Nanobody substitutions against a DUF5615 domain-containing protein

The target is a DUF5615 domain-containing protein from unclassified Betaproteobacteria.

Target sequence: MLLLIDENVPDSVAKFFAARGHEVRFVRDLFPGGTPDPVIATWGNRVSAIVVTWDHDFEHLISRVPKGSKSAFHRLGRISFRCREPRGLELAQRWIASIEFHYEQALSRDDIRMIIQIQENGFKAW

Starting nanobody, numbered sequentially along the chain: QVQLVESGGGLVQAGGSLRLSCAASGSNVSLDLAGWYRQAPGKQRELVAAILEDDRIDYADSVKGRFTLSRDNAKNTVYLQMNSLKPEDTAVYYCNVMEYWPYWGQGTQVTVSS

Predicted complex (target, then binder):
């Protein structure tokens, strides 16, 4: 997976995905501060990146894309953590096999978006 | 690998015009997702204009109606036409091309005097 790590993701979670063999890139390393989120999302969709984020902020930012462009994000995946930060590593470790399974399923579709939410006591995939 | 070279910056009086050029070179260069950013001293880099996937152009509110982004795919070049320049437009202007990596140019200085 090509993972695009949002600024609020703990380093331990990012390192875990890298140690698992995924390509990890940080938003702060690729884009200057003040880069609008629609620009970041457009790049992420072109390269079939999966955004890793700690809350719903990136969903709000995607909604700022011009009307009629929502279907253009059919390659932009998302892993959203809805837990306290100290639990992030444990939950990533717990669900990694499920995450990787859903990624491989997404690759077989025309809409290759993997959308996952990791909660304190659950895992959701769409 | 993509290389970007900006040109066309310089010193201009308020109300004047400049045209920036960004020449792209390298293997399999695409200008589908290209843009211009600027950074004033002590400030963060900000969007000026960018091409979106649906070929629409997103302009910063501060430049709408004054700046025009265009591209020439035959020359692998992105342009920024800057009209009605103001002192607050003074910055280093960077072009950007989004391939597998987001590539950036070295920047070109634009200085608008009152």
């Amino acid at each position: 997976m090509l993972l695009l790590i949002d600024e609020n993701v703990p380093d331990s979670v990012a390192k875990f995905f890298a140690a698992r063999g995924h390509e990890v890139r940080f938003v702060r390393d690729l884009f200057p501060g003040g880069t609008p989120d629609p620009v970041i999302a457009t790049w992420g969709n072109r390269v079939s990146a999966i955004v890793v984020t700690w809350d719903h902020d990136f969903e709000h930012l995607i909604s700022r894309v011009p009307k009629g462009s929502k279907s253009a994000f059919h390659r932009l995946g998302r892993i959203s953590f809805r837990c306290r930060e100290p639990r992030g590593l444990e939950l990533a470790q717990r669900w990694i096999a499920s995450i990787e399974f859903h990624y491989e399923q997404a690759l077989s579709r025309d809409d290759i978006r993997m959308i996952i939410q990791i909660q304190e006591n659950g895992f959701k995939a769409w | 690998q993509v290389q970007l070279v900006e040109s066309g910056g310089g010193l201009v009086q308020a109300g004047g015009s400049l045209r920036l050029s960004c020449a792209a070179s390298g293997s399999n260069v695409s200008l589908d997702l290209a843009g211009w950013y600027r950074q004033a001293p002590g400030k963060q880099r900000e969007l000026v204009a960018a091409i979106l996937e649906d070929d629409r152009i997103d302009y910063a509110d501060s430049v709408k109606g004054r700046f025009t982004l265009s591209r020439d795919n035959a020359k692998n070049t992105v342009y920024l036409q800057m009209n009605s320049l103001k002192p607050e437009d003074t910055a280093v202007y960077y072009c950007n091309v989004m391939e597998y990596w987001p590539y950036w140019g070295q920047g070109t200085q634009v200085t608008v005097s009152s």

All structures and binding effects described here are computed, and only experiments could confirm them.

1. Asparagine in place of the binder's Leu33, glutamine in place of Met98 and leucine in place of Tyr100 are together predicted to be damaging. Leu33 in CDR1 and Met98 in CDR3 become polar, while position 100 loses its ring. Neither this variant nor the parent sequence, here the starting nanobody, docks reliably, so no contact explains the difference.

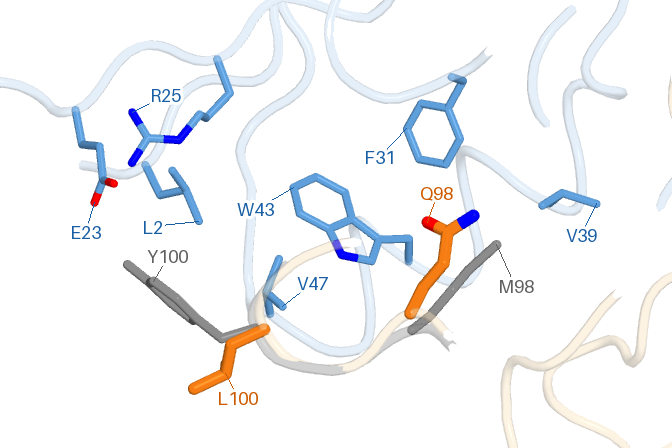
The substitutions at Met98 and Tyr100 near target Glu23, Arg25, Phe31 and Trp43, with old side chains in gray, new ones in orange and target residues in blue. In every panel, a dashed line is a polar contact in that particular model; some don't hold up in repeat predictions, and the text doesn't count them.

2. With isoleucine in place of Leu33, proline in place of Tyr100 and phenylalanine in place of Trp101, the variant ranks lower. Proline restricts the CDR3 backbone and phenylalanine offers less surface than tryptophan, but the binding mode remains too uncertain to blame either.

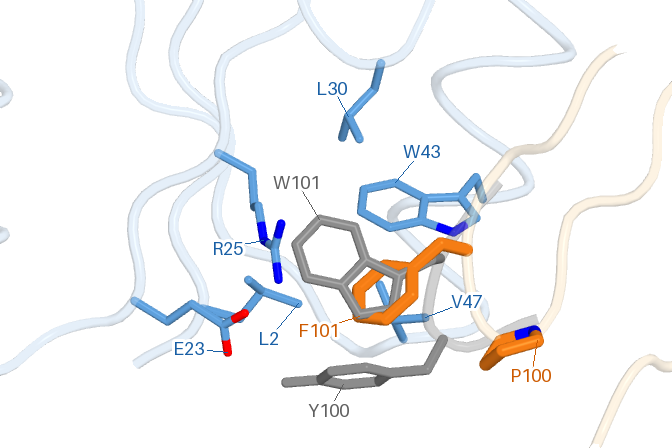
Proline in place of Tyr100 and phenylalanine in place of Trp101, near target Leu2, Glu23, Arg25 and Trp43.

3. For arginine in place of Leu33, asparagine in place of Glu53 and isoleucine in place of Arg56, the predicted effect is negative. CDR1 gains a positive charge, and CDR2 loses both an acid and a base. This redistribution produces no dependable interface.

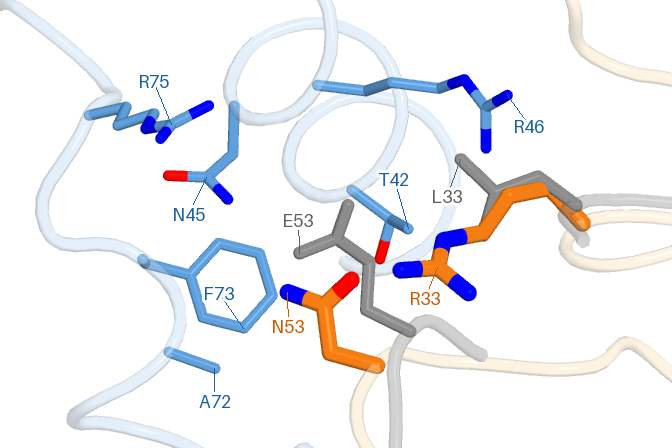
Arginine in place of Leu33 and asparagine in place of Glu53, near target Thr42, Asn45 and Arg46.

4. Threonine in place of Leu33, methionine in place of Glu53 and glutamate in place of Pro102 give a variant that ranks lower. An acid leaves CDR2 and another appears in CDR3, with the nanobody's position on the target still unresolved.

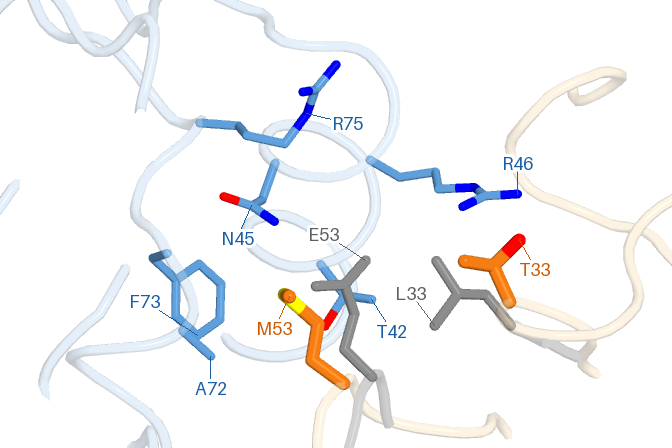
Threonine in place of Leu33 and methionine in place of Glu53, near target Thr42, Arg46 and Phe73.

5. Tryptophan in place of Ala50, valine in place of Leu52 and aspartate in place of Pro102 are predicted to be damaging as a set. They add considerable bulk at the start of CDR2 and a charge in CDR3. Again there are no trustworthy contacts to interpret.

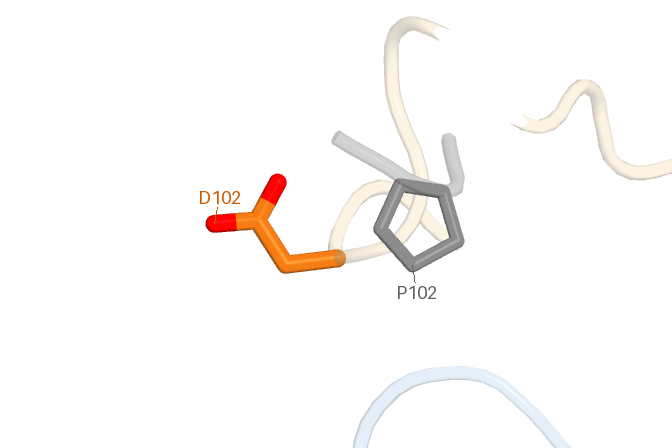
Aspartate in place of Pro102, with the old binder overlaid on the new pose and no target residue close enough to draw.

6. Tyrosine in place of Met98 is predicted to be tolerated, ranking about level with the parent sequence. An aromatic ring here is not enough to settle the docking, and the starting nanobody is retained.

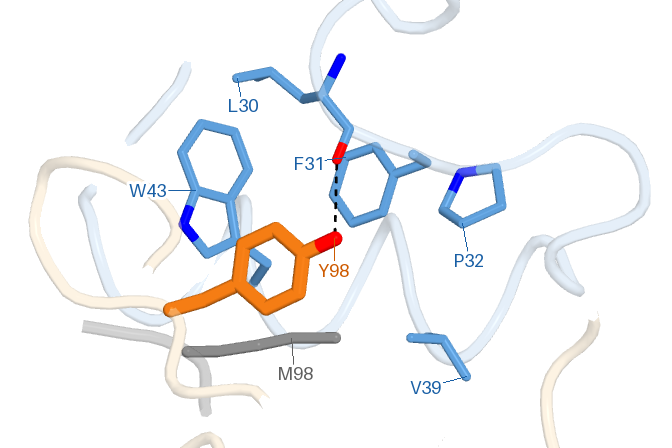
Tyrosine in place of Met98, near target Leu30, Phe31 and Trp43.

7. Leucine in place of Pro102 is predicted to be highly advantageous. A defined interface appears, with this CDR3 leucine resting against the target's Leu30, Phe31 and Trp43. Those side chains form a hydrophobic patch, and covering it plausibly anchors the nanobody. As the only substitution, leucine accounts for the gain, and this variant becomes the parent sequence.

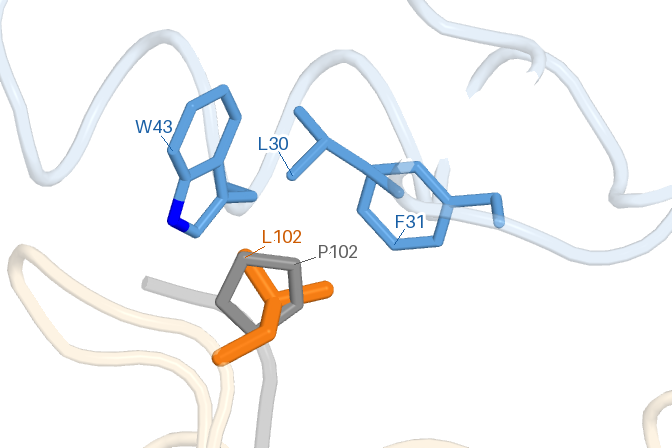
Leucine in place of Pro102, with target Leu30, Phe31 and Trp43.

8. With threonine in place of Ser30, phenylalanine in place of Asp58 and glutamate in place of Trp101, the predicted effect is positive. In CDR2, Asp58 only grazed target Pro36 and Val39, whereas the phenylalanine lies against both and against Pro38, a nonpolar surface well suited to a ring. Trp101 leaned on target Arg25, and glutamate now forms a salt bridge with it. Thr30 merely brushes target Arg46.

Elsewhere, the binder's Asp32 and Leu33 gain contact with target Arg46 and Trp43, respectively, and framework Tyr37 hydrogen-bonds to target Thr35, while Ala50, Leu52 and Glu53 give up some packing. The credit cannot be divided, and all three substitutions enter the parent sequence.

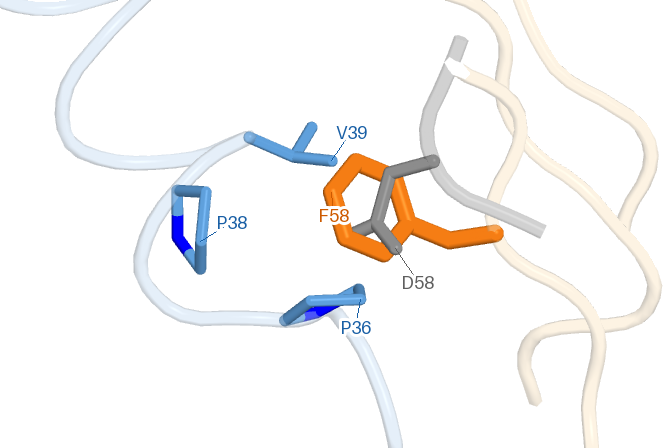
Phenylalanine in place of Asp58, with target Pro36, Pro38 and Val39.

9. For asparagine in place of Met98, tryptophan in place of Glu101 and phenylalanine in place of Leu102, the predicted effect is strongly negative. Position 101 abandons its salt bridge to target Arg25 and moves onto Phe31, Val39 and Trp43, while position 98 shifts from target Val39 to Arg46. Phe102 keeps the leucine's partners. The binder's Leu47 also loses its backbone hydrogen bond to target Gly33, so crowding large rings onto the hydrophobic patch may unseat the framework.

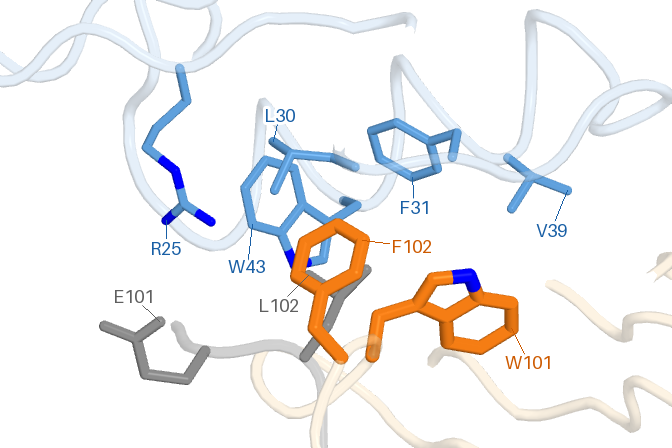
Tryptophan in place of Glu101 and phenylalanine in place of Leu102, with target Arg25, Leu30, Phe31 and Trp43.

10. Isoleucine in place of Thr30, phenylalanine in place of Leu33 and arginine in place of Glu53 give a variant that ranks far lower. It no longer docks convincingly. In the parent sequence, Leu33 fits against Thr42, Trp43 and Arg46 of a target helix, and Glu53 forms a salt bridge with that same arginine. Charge reversal probably brings repulsion, and the ring at 33 may be too bulky, but neither effect is isolated.

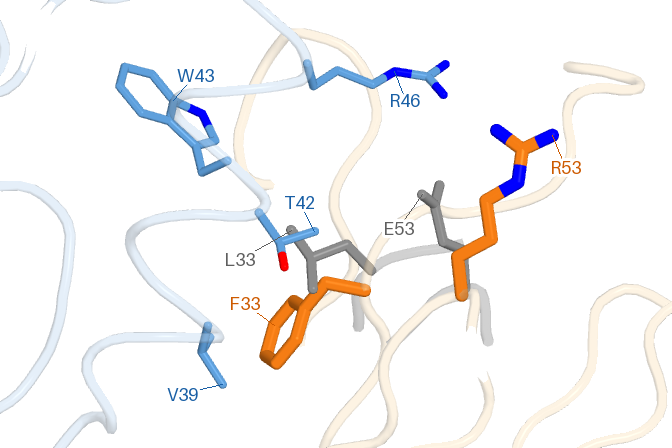
Phenylalanine in place of Leu33 and arginine in place of Glu53, with target Thr42, Trp43 and Arg46.

11. Tyrosine in place of Met98, on the current parent sequence, is predicted to be damaging. Methionine touched target Val39, whereas tyrosine reaches Phe31 and Trp43 and makes a backbone hydrogen bond with Arg46. However, the binder's Asp32 and Leu33 lose their packing against that arginine, and Glu99 loses its salt bridge to it. Leu102 already covers Phe31 and Trp43, so the two side chains may be competing for one patch.

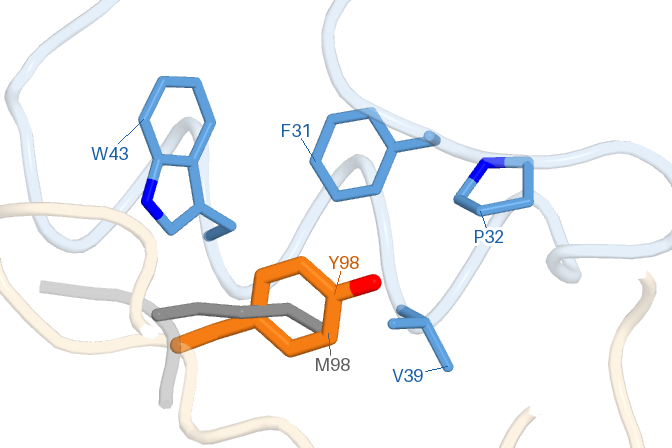
Tyrosine in place of Met98, with target Phe31, Val39 and Trp43.

12. With threonine in place of Leu33, valine in place of Leu52 and lysine in place of Tyr100, the variant ranks lower. Tyr100 lay against target Leu2 and Val47, with a hydrogen bond to Glu23 and a backbone one to Arg25. Lysine only skims target Trp43 and Val47, and Thr33 has little hold on the helix. Val52 keeps target Val39 and adds Thr42, but this and other new contacts apparently fail to compensate.

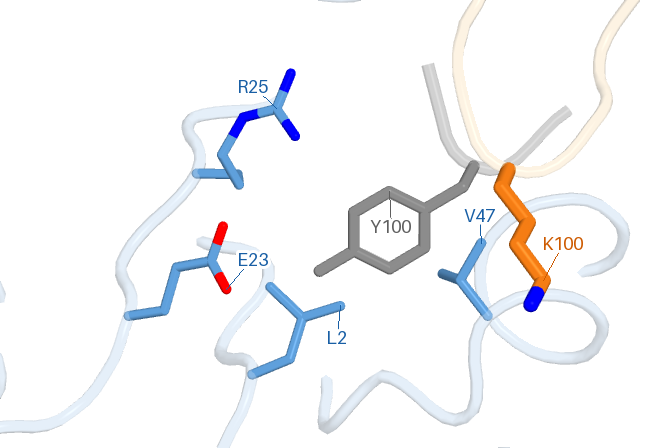
Lysine in place of Tyr100, with target Leu2, Glu23, Arg25 and Val47.

13. Glutamate in place of Thr30, tryptophan in place of Leu52 and asparagine in place of Tyr100 are predicted to be severely damaging. Glu30 stays at the margin of target Arg46 without forming a salt bridge, and Asn100 loses the tyrosine's packing and hydrogen bonds. Trp52 adds contact with target Pro38 and a hydrogen bond to Thr42, but the nanobody shifts, drawing Leu33 away from target Trp43 and Arg46. Losing the ring at 100 and adding bulk at 52 could both contribute.

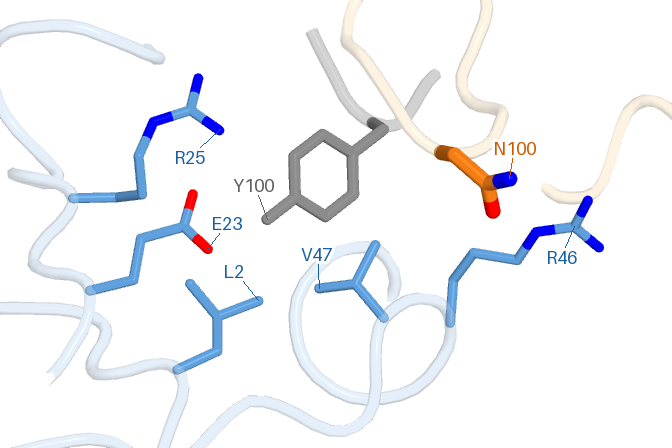
Asparagine in place of Tyr100, with target Leu2, Glu23, Arg25 and Val47.

14. For tyrosine in place of Asp32, glycine in place of Ala50 and isoleucine in place of Phe58, the predicted effect is strongly negative. The aspartate's salt bridge to target Arg46 gives way to a glancing contact, and glycine loses the alanine's faint touch on Val39. Ile58 reaches target Pro36 but no longer Pro38 or Val39. Framework Tyr37 and Leu47 also lose their hydrogen bonds to the target's Gly33–Thr35 stretch, suggesting that the interface loosens broadly.

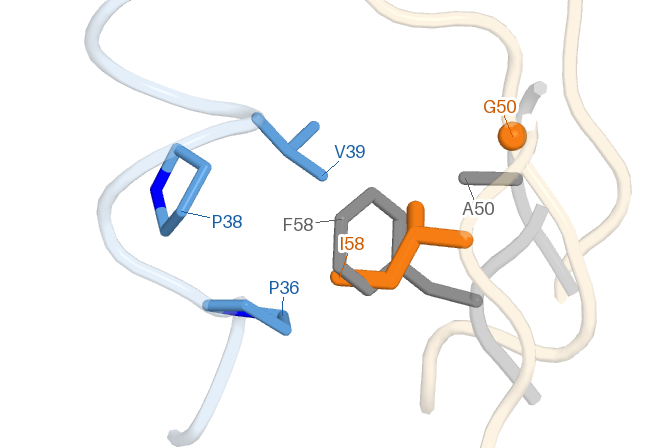
Glycine in place of Ala50 and isoleucine in place of Phe58, with target Pro36, Pro38 and Val39.

15. Histidine in place of Asp32, proline in place of Ala50 and phenylalanine in place of Leu102 give a variant that ranks lower. Pro50 sits more firmly against target Val39, and Phe102 covers the same patch as leucine. His32 hydrogen-bonds to target Arg46 but lacks the aspartate's charge. That lost salt bridge is a plausible cost, as are the framework contacts lost at target Pro32 and Thr35.

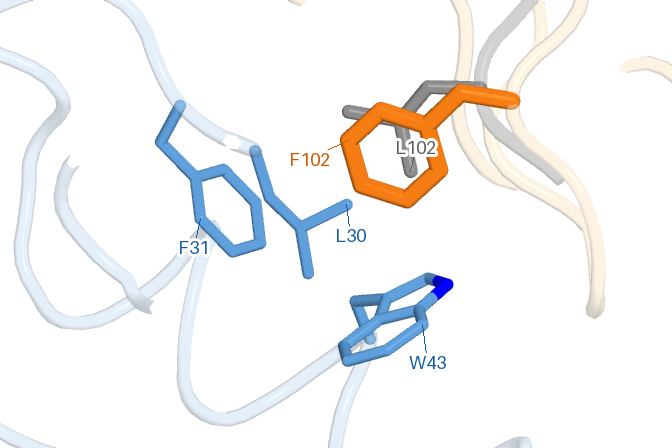
Phenylalanine in place of Leu102, with target Leu30, Phe31 and Trp43.

16. Isoleucine in place of Leu33, tyrosine in place of Met98 and proline in place of Leu102 are together predicted to be advantageous. Ile33 keeps the leucine's helix contacts. Tyr98 leaves the methionine's site at target Val39, covers Leu30, Phe31 and Trp43, and hydrogen-bonds to the Leu30 backbone, while Pro102 touches only Leu30. The binder's Leu52 gains target Pro38 and Thr42, although Glu99 loses its salt bridge to target Arg46.

Compared with variant 11, the smaller residue at 102 seems to leave room for tyrosine to take over the patch, though Ile33 may also help. All three substitutions pass into the parent sequence.

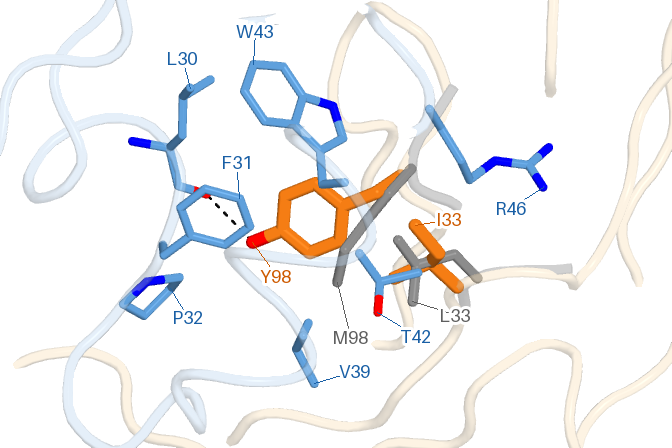
Isoleucine in place of Leu33 and tyrosine in place of Met98, with target Leu30, Phe31, Thr42, Trp43 and Arg46.

17. With phenylalanine in place of Thr30, asparagine in place of Asp32 and asparagine in place of Tyr98, the variant ranks far lower. Phe30 finds no lasting partner, and Asn32 stays against target Arg46 without the salt bridge. Asn98 keeps the hydrogen bond to the target's Leu30 backbone and adds one to Trp43, but no longer packs against Leu30. The binder's Leu47 also leaves target Gly33 and Gly34. Polar contacts seem a poor exchange for the charge and the ring.

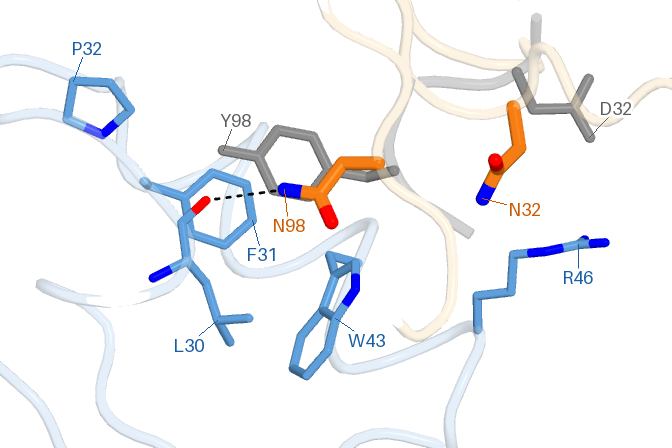
Asparagine in place of both Asp32 and Tyr98, with target Leu30, Phe31, Trp43 and Arg46.

18. Asparagine in place of Asp32, serine in place of Phe58 and phenylalanine in place of Tyr98 have a strongly negative predicted effect. The salt bridge from position 32 to target Arg46 disappears again, and Ser58 retains target Pro36 but not Pro38. Phe98 still covers target Phe31 and Trp43 but, lacking the hydroxyl, loses both the hydrogen bond and the packing at Leu30. Binder Leu47 again slips off the target's glycines. Any of the three substitutions could be responsible.

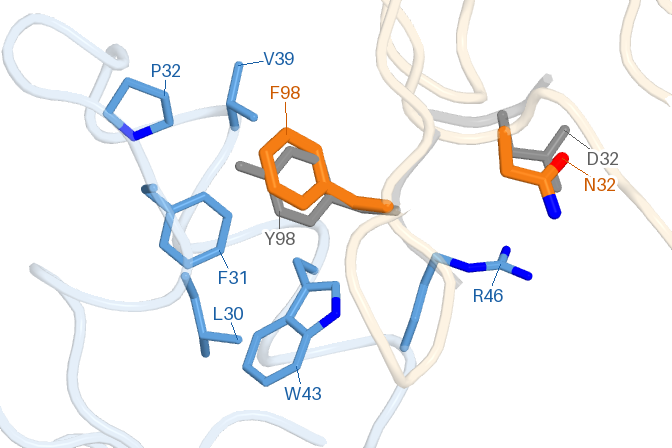
Asparagine in place of Asp32 and phenylalanine in place of Tyr98, with target Leu30, Phe31, Trp43 and Arg46.

Variant 16 is the best overall, ranking far above the starting nanobody with a confidently predicted interface. It carries Thr30, Ile33, Phe58, Tyr98 and Glu101, with position 102 back at its original proline.

Final sequence: QVQLVESGGGLVQAGGSLRLSCAASGSNVTLDIAGWYRQAPGKQRELVAAILEDDRIFYADSVKGRFTLSRDNAKNTVYLQMNSLKPEDTAVYYCNVYEYEPYWGQGTQVTVSS

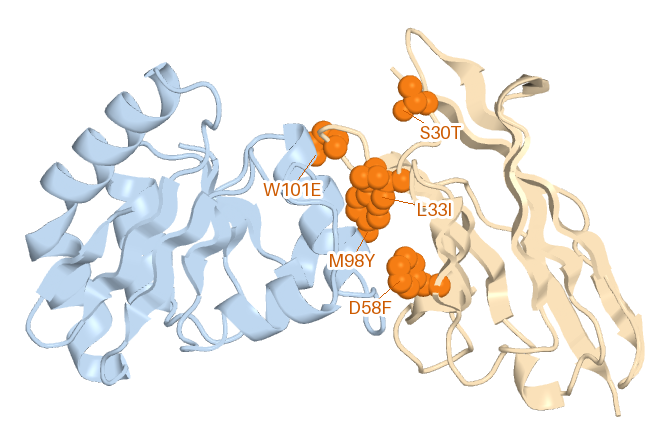
The final complex, with the target in pale blue, the binder in pale orange and side chains that differ from the start as orange spheres.

The predictions favor a binder that covers the target's Leu30, Phe31 and Trp43 with one well-placed, largely hydrophobic side chain. Leucine at 102 can serve, as can tyrosine at 98 beside Pro102, but Tyr98 with Leu102 fares worse. Tyr98 and Pro102 did not suffice in the starting nanobody, so they appear to need the rest of the interface.

Around that patch, the models favor acids facing the target's arginines: Asp32 and Glu53 for Arg46, and Glu101 for Arg25. They also favor a medium aliphatic residue at 33 against the helix, leucine at 52 over target Pro38, Val39 and Thr42, phenylalanine at 58 over target Pro36 and Pro38, and tyrosine at 100 to reach target Leu2, Val47 and Glu23. Framework Tyr37, Arg45, Leu47 and Trp104 hold the target's Pro32–Pro36 loop, and their contacts often erode in lower-ranking variants.

Most of these preferences are inferred from combined substitutions. Within that limit, the predictions argue against neutralizing or reversing the acids, replacing the rings at 58 and 100, making position 33 polar or bulky, and crowding the hydrophobic patch.